# Refining a minibinder against the thioesterase PaaI

The starting design is a 64-residue helical minibinder that lies against hydroxyphenylacetyl-CoA thioesterase PaaI, a bacterial enzyme.

Target: MYEADACSRALGIELVEVRPGYARLQMNIRPDFLNGHAICHGGLIFTLADSAFAFACNSYNVSTVAAGCTIEFLRPVQVDDRLTAEAVEQTMSGRTGIYDIRVTNRANETVAMFRGKSAQIKGTVIPV

Starting design: KLEFYEILHRAYQIRDPEAFRKFLKENGDFSDEEIEKYVKIAEFFASHGVGIYSFPKFAKALNN

The two are predicted to dock like this:
């Protein structure tokens, strides 16, 4: 049975770039990612976007939790495509962050848009 | 000296704790204490997927 904690490693999600409030990740779409309609499972697209969100909001070493998110699936994703998720901080208001994650295919067409609301909490990711 | 987000990137790329320890020893002025803290990041990435809930769980484990 597939475990959520092994997800990024099992899916081959690559971290291409991370900067303060920004992350760019990539994932190749394998045949075992397809649903019964021969397109990529939406949950796997969500997982990629959620990973990008996580790296972007925790890039500051300030411990950060999710306060909510939405995802819009805009285009089906075919086998052998390569998805890029780009997370960009839109604003920080106090401890609350808003991040937009655009997921694109090889042709640079947007296949999903993800908006994450983050909440910074007490502490750091790594003790300083 | 590497910034925290750069350490995250390299820890995720390498993911193997021993290889990451070697990388840190070869590539900087990190103290042994700093190296062992950063190696825990690679250990985390080696055993866990990464989503928004991953980092708070990891931070809680490290900060007691």
């Amino acid at each position: 049975m597939y475990e959520a904690d092994a997800c990024s490693r099992a899916l081959g999600i690559e971290l291409v770039e991370v900067r303060p409030g920004y992350a760019r990740l990539q994932m190749n779409i394998r045949p075992d990612f397809l649903n019964g309609h021969a397109i990529c499972h939406g949950g796997l697209i969500f997982t990629l976007a959620d990973s990008a969100f996580a790296f972007a909001c925790n890039s500051y070493n300030v411990s950060t939790v999710a306060a909510g998110c939405t995802i819009e699936f805009l285009r089906p994703v075919q086998v052998d495509d390569r998805l890029t998720a780009e997370a960009v901080e839109q604003t920080m208001s106090g401890r609350t962050g808003i991040y937009d994650i655009r997921v694109t295919n090889r042709a640079n067409e947007t296949v999903a848009m993800f908006r994450g609301k983050s909440a910074q909490i007490k502490g750091t990711v790594i003790p300083v | 000296k590497l910034e925290f987000y750069e350490i995250l990137h390299r820890a995720y790329q390498i993911r193997d704790p021993e290889a990451f320890r070697k990388f840190l020893k070869e590539n900087g002025d990190f103290s042994d204490e700093e190296i062992e803290k950063y190696v825990k990041i690679a250990e985390f990435f080696a055993s866990h997927g990464v989503g928004i809930y991953s980092f708070p769980k990891f931070a809680k484990a490290l900060n007691n």

The binder's helix 1 runs along a target strand, E14 to R19. Its helices 3 and 4 meet target F55 and the tail around V125 and I126, and the loop between them reaches target S8 and S51.

All structures and changes in binding here come from calculation, not experiment. Each candidate carries substitutions in the binder and is compared with the incumbent, the best design so far.

## Helix 1 and the loop after helix 3

Computed for F4N/I52W: far weaker binding, with no reliable pose. Binder F4 packs against target S59, N61, V125 and I126, while binder I52 touches target F53, A54, V65 and A66. Asparagine may offer too little nonpolar surface, or tryptophan too much bulk.

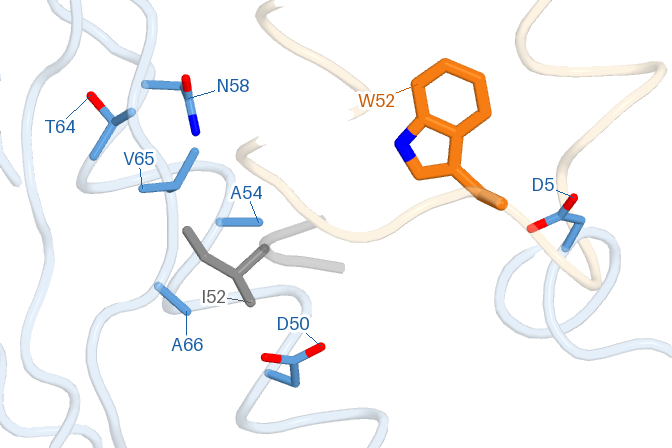
I52W laid onto the incumbent's pose near target D50, A54 and V65, with the old side chain gray, the new one orange and target residues blue. Here and below, any dashes link polar atoms that lie close in one sampled model; a bond that most other predictions lack is treated as absent in the text.

F4L/Y12N is expected to weaken binding greatly, and its placement is uncertain. Two rings go at once, including binder Y12, which lies against target E14, L15 and F55. Neither loss can be blamed individually.

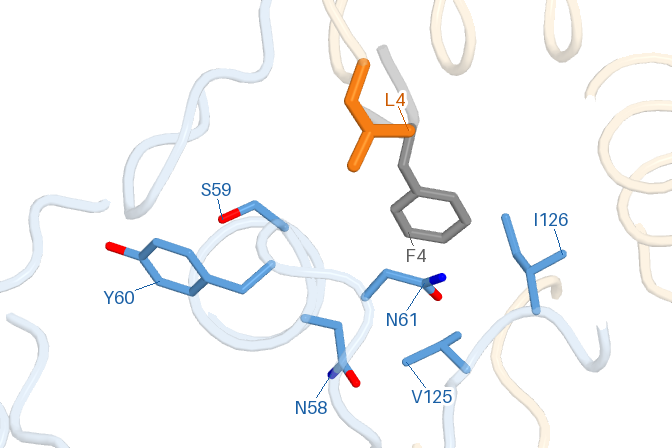
F4L beside target S59, N61, V125 and I126.

The I52F/F55L/F58P variant loses predicted affinity and lacks a dependable pose. In the incumbent, binder F55 covers target A54, F55, N58 and V125, and binder F58 meets the tail. Leucine may cover less, and proline could disrupt helix 4.

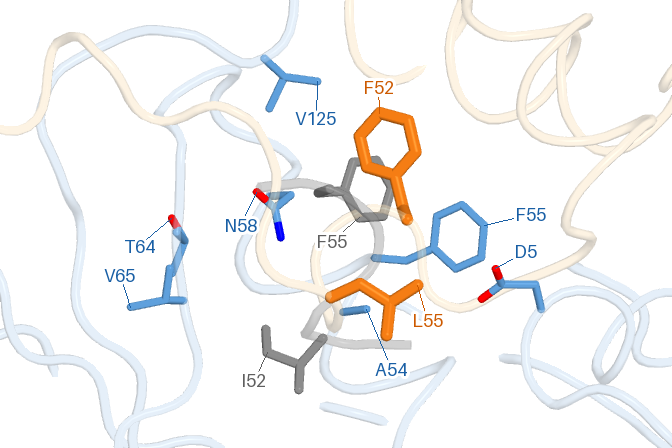
I52F and F55L laid onto the incumbent's pose near target A54, F55, N58 and V65.

In this model, H9M appears to leave the binder no better or worse at binding. Methionine gives up histidine's hydrogen bonds to the backbone of target L15 and V16, but still touches L15 and V18 and adds E17. Binder Q13 gains a bond to target L15's backbone, perhaps compensating. The incumbent stays.

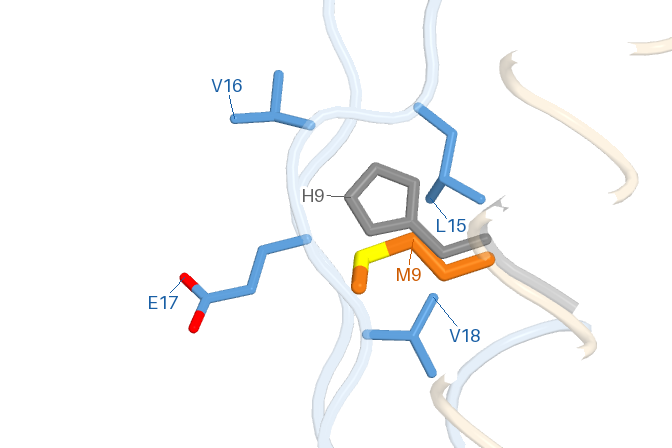
H9M beside target L15, V16, E17 and V18.

With F4Q/F45W, the binder is predicted to bind far less tightly, and no trustworthy pose emerges. Glutamine puts a polar group by the nonpolar tail, and tryptophan may crowd the spot where binder F45 meets target F55.

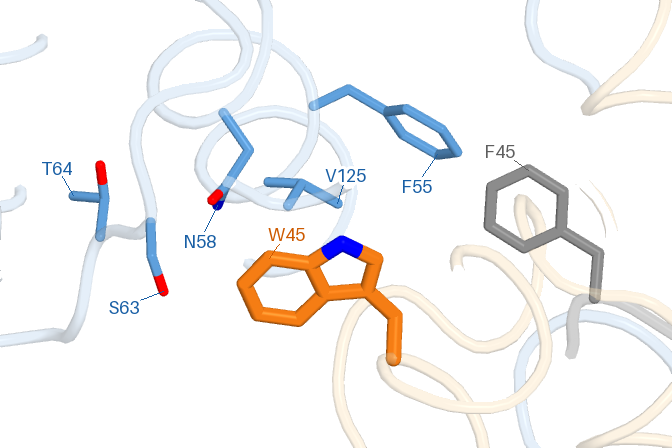
F45W laid onto the incumbent's pose near target F55, N58 and V125.

Let's talk about Y12S/S47K. It helps predicted binding and becomes the incumbent. Serine drops tyrosine's hydrogen bond to target I13, keeping only contact with L15. Binder position 47, which previously grazed target D5, now forms a backbone hydrogen bond with target R9.

The pose also shifts: binder V50 gains packing on target I13 and L15, while the loop loses hydrogen bonds to target D5, S8 and S51. The benefit may lie in this reseating more than in either side chain.

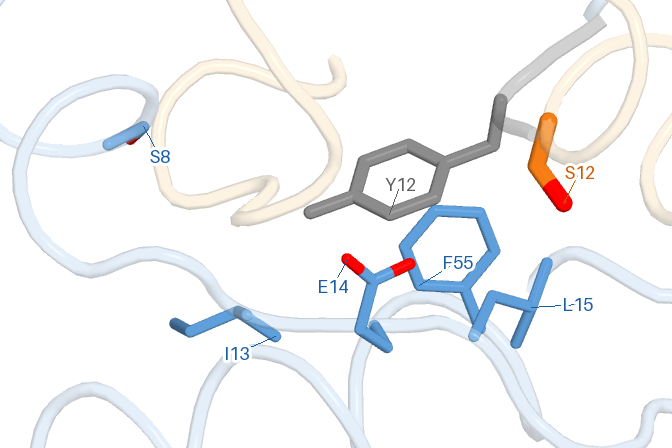
Y12S beside target I13, E14, L15 and F55.

## The surface around target F55

Computed for I7L/I52N/Y53I: tighter binding, so all three carry forward. Binder I53, whose predecessor only brushed target S8, takes over from I52 in packing on target F55. Binder N52 meets target T47 and forms a backbone hydrogen bond with S51, while binder L7 has no steady contact. The loop plausibly now matches polar with polar and nonpolar with nonpolar.

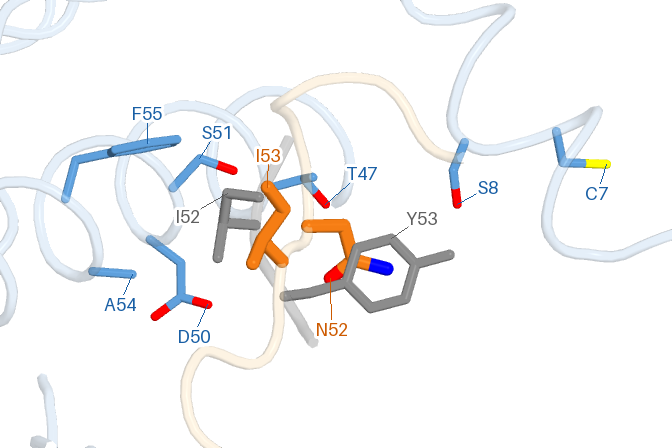
I52N and Y53I near target S8, T47, S51 and F55.

V50W/F55S is expected to weaken binding sharply. Tryptophan trades target I13 for L15, keeping E14 and F55. Serine abandons the whole patch beneath the binder's F55 ring, and binder N52 loses target T47 and S51. The missing ring is a likely cause, though it is not tested alone.

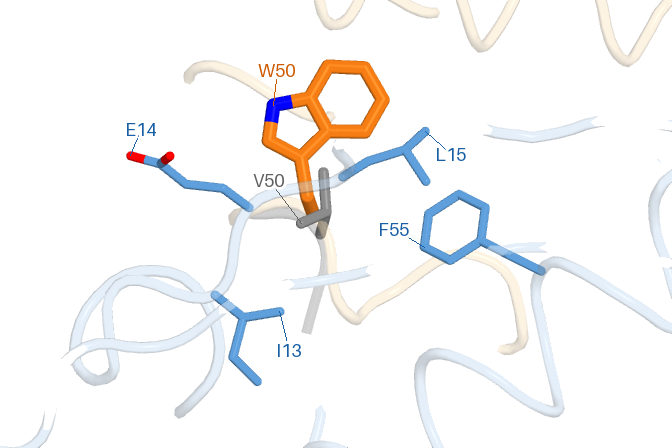
V50W beside target I13, E14, L15 and F55.

## The target's tail and neighboring loops

The F4Y/K37L/Y38E variant loses much of its predicted affinity and has no convincing pose. In the incumbent, binder K37 hydrogen-bonds to the backbone of target P127, and binder Y38 rests on target I126. Leucine has no side-chain donor, and glutamate would put charge against a hydrocarbon surface.

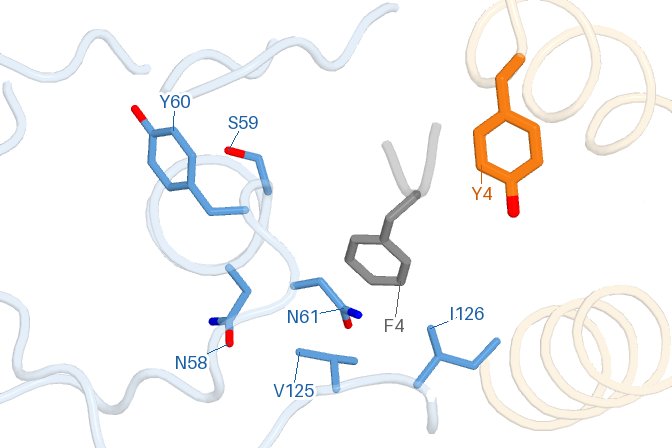
F4Y laid onto the incumbent's pose near target S59, N61, V125 and I126.

In this model, E3K/L62V appears to leave the binder better at binding, and it becomes the incumbent. Binder position 3 has no steady contact with either charge. Valine keeps target I126 but gives up V125, while binder Y38 gains a hydrogen bond to target P127's backbone and binder H9 packs on target L15. The smaller residue may let the tail settle differently.

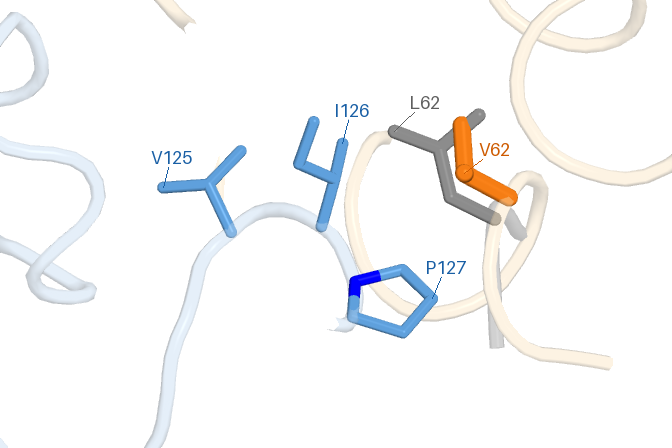
L62V beside target V125, I126 and P127.

With F58L, the binder is predicted to bind more tightly, and the substitution is kept. Leucine packs on target V125 just as phenylalanine does. Elsewhere, binder R15 loses a salt bridge with target E14, and binder N63 loses a hydrogen bond to target V125. These contacts do not explain the gain.

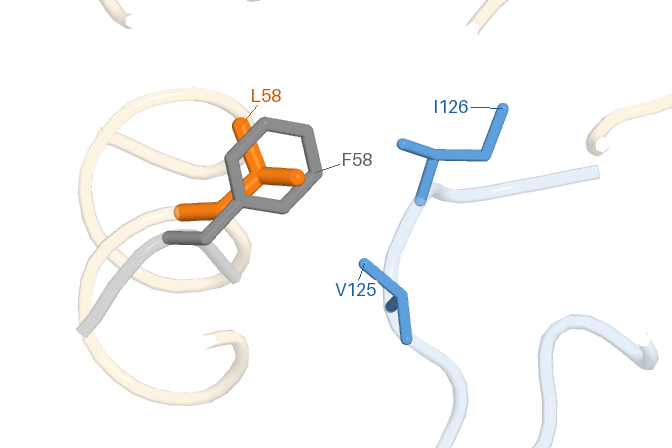
F58L beside target V125 and I126.

Let's talk about F4Y/Y5F. It hardly changes predicted binding, so the incumbent stays. Binder Y4 retains phenylalanine's contacts, adds target N58 and Y60, and hydrogen-bonds to N58's backbone. Binder F5 packs on target V18, R19 and P20 as tyrosine does. Rings seem to suffice at both positions, which suggests that K37L or Y38E drove the earlier loss involving F4Y.

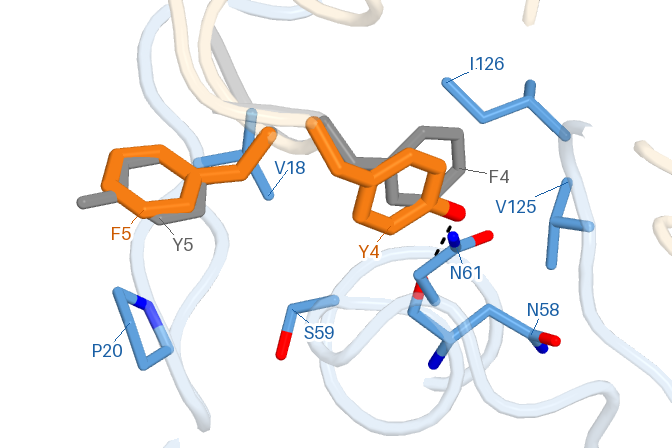
F4Y and Y5F near target V18, P20, N58, N61 and I126.

Computed for F4M/H48R: much weaker binding, without a reliable pose. Methionine removes the ring by the tail, and arginine replaces a histidine that packs against and hydrogen-bonds to target D5. Although arginine complements aspartate's charge, its length may not suit this spot.

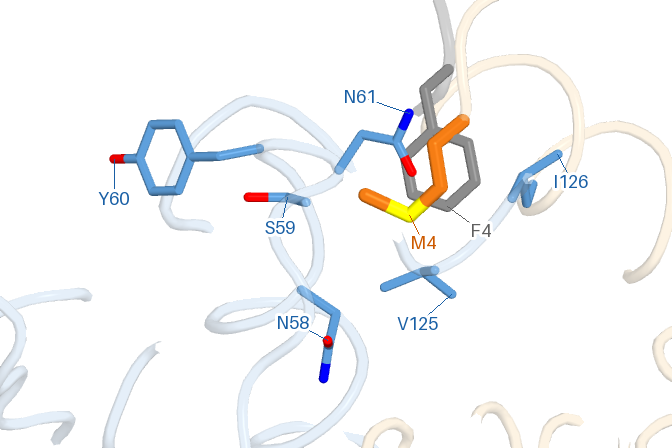
F4M beside target S59, N61, V125 and I126.

## Between the target's strand and F55

V50A/F55M is expected to weaken binding substantially. Alanine keeps target I13 and F55 but loses E14. Methionine keeps target F55 and N58 but loses A54 and V125, and binder N52 loses its hydrogen bond to target S8. Both substitutions are nonpolar, so shape and coverage probably matter too.

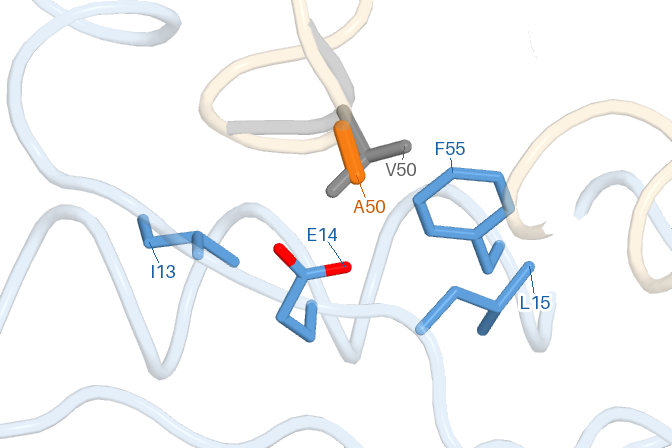
V50A beside target I13, E14, L15 and F55.

The L7G/K47E/V50L variant suffers a large drop in predicted affinity, and its pose is unresolved. Binder L7 only grazes target I126, but glycine could loosen helix 1. Glutamate reverses the charge of the residue whose backbone bonds to target R9, and leucine may overfill valine's place. Their effects cannot be separated.

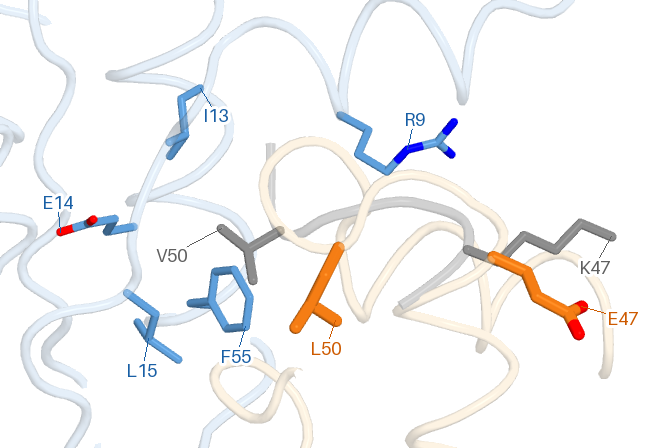
V50L and K47E laid onto the incumbent's pose near target R9, I13, E14 and F55.

In this model, F45Y/G49T appears to leave the binder far worse at binding, with no credible placement. Tyrosine adds a hydroxyl to a ring that packs on target F55. Binder G49 scarcely touches target R9, but its flexibility may allow a turn that threonine resists.

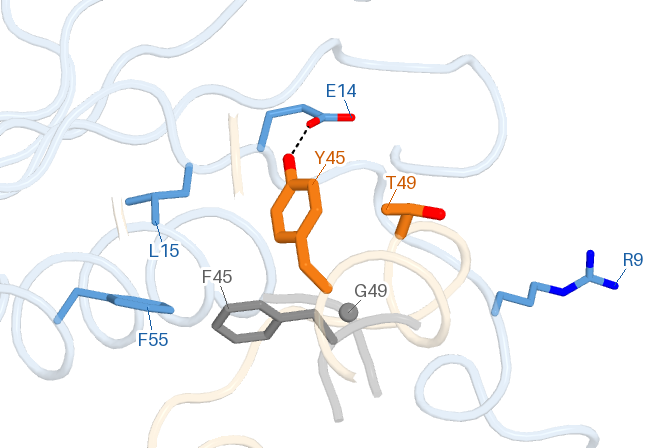
F45Y and G49T near target R9, E14, L15 and F55.

With L8I, the binder is predicted to bind about as tightly, and the incumbent stays. Either isomer packs on target F55. Binder H9 gains contacts with target L15 and V18, and binder V50 trades target E14 for L15, with no evident net benefit.

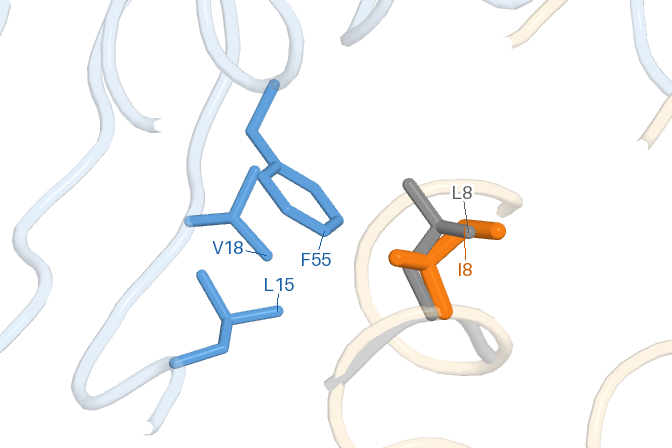
L8I beside target L15, V18 and F55.

## The whole interface

The best design combines E3K, I7L, Y12S, S47K, I52N, Y53I, F58L and L62V. It is predicted to bind far better than the starting design, with a confidently modelled interface.

Best design: KLKFYELLHRASQIRDPEAFRKFLKENGDFSDEEIEKYVKIAEFFAKHGVGNISFPKLAKAVNN

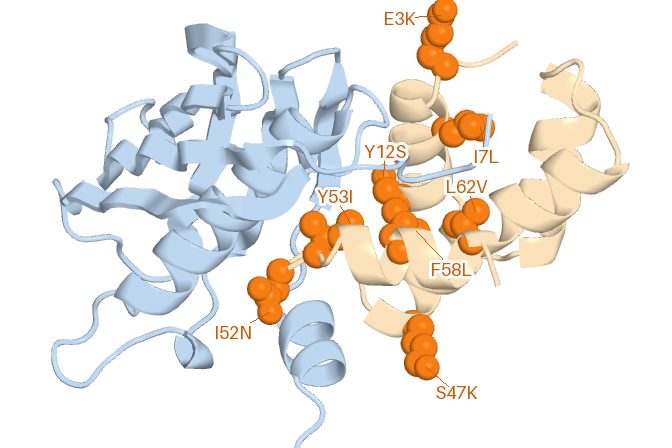
The final complex, with the target pale blue, the binder pale orange and side chains that differ from the start as orange spheres.

The predictions favor nonpolar cover over two parts of the target. Target F55 is surrounded by binder L8 (or isoleucine), F45, V50, I53 and F55. The target's tail is held by a ring at binder position 4, together with K37, Y38, I41, L58, A59 and V62. At position 58, leucine is preferred to phenylalanine.

Along the target's strand, the favored binder has a ring at position 5, histidine or methionine at 9, and a small serine at 12. Its polar anchors are H48 with target D5, the K47 backbone with target R9, N52 with target S8 and S51, and Y38 with the backbone of target P127.

The predictions argue against removing the rings at binder positions 4 and 55, resizing V50, altering F45, placing aromatics at 52, or putting proline or glycine inside helices. Each warning comes from candidates with several substitutions, so it marks a risk without isolating a cause.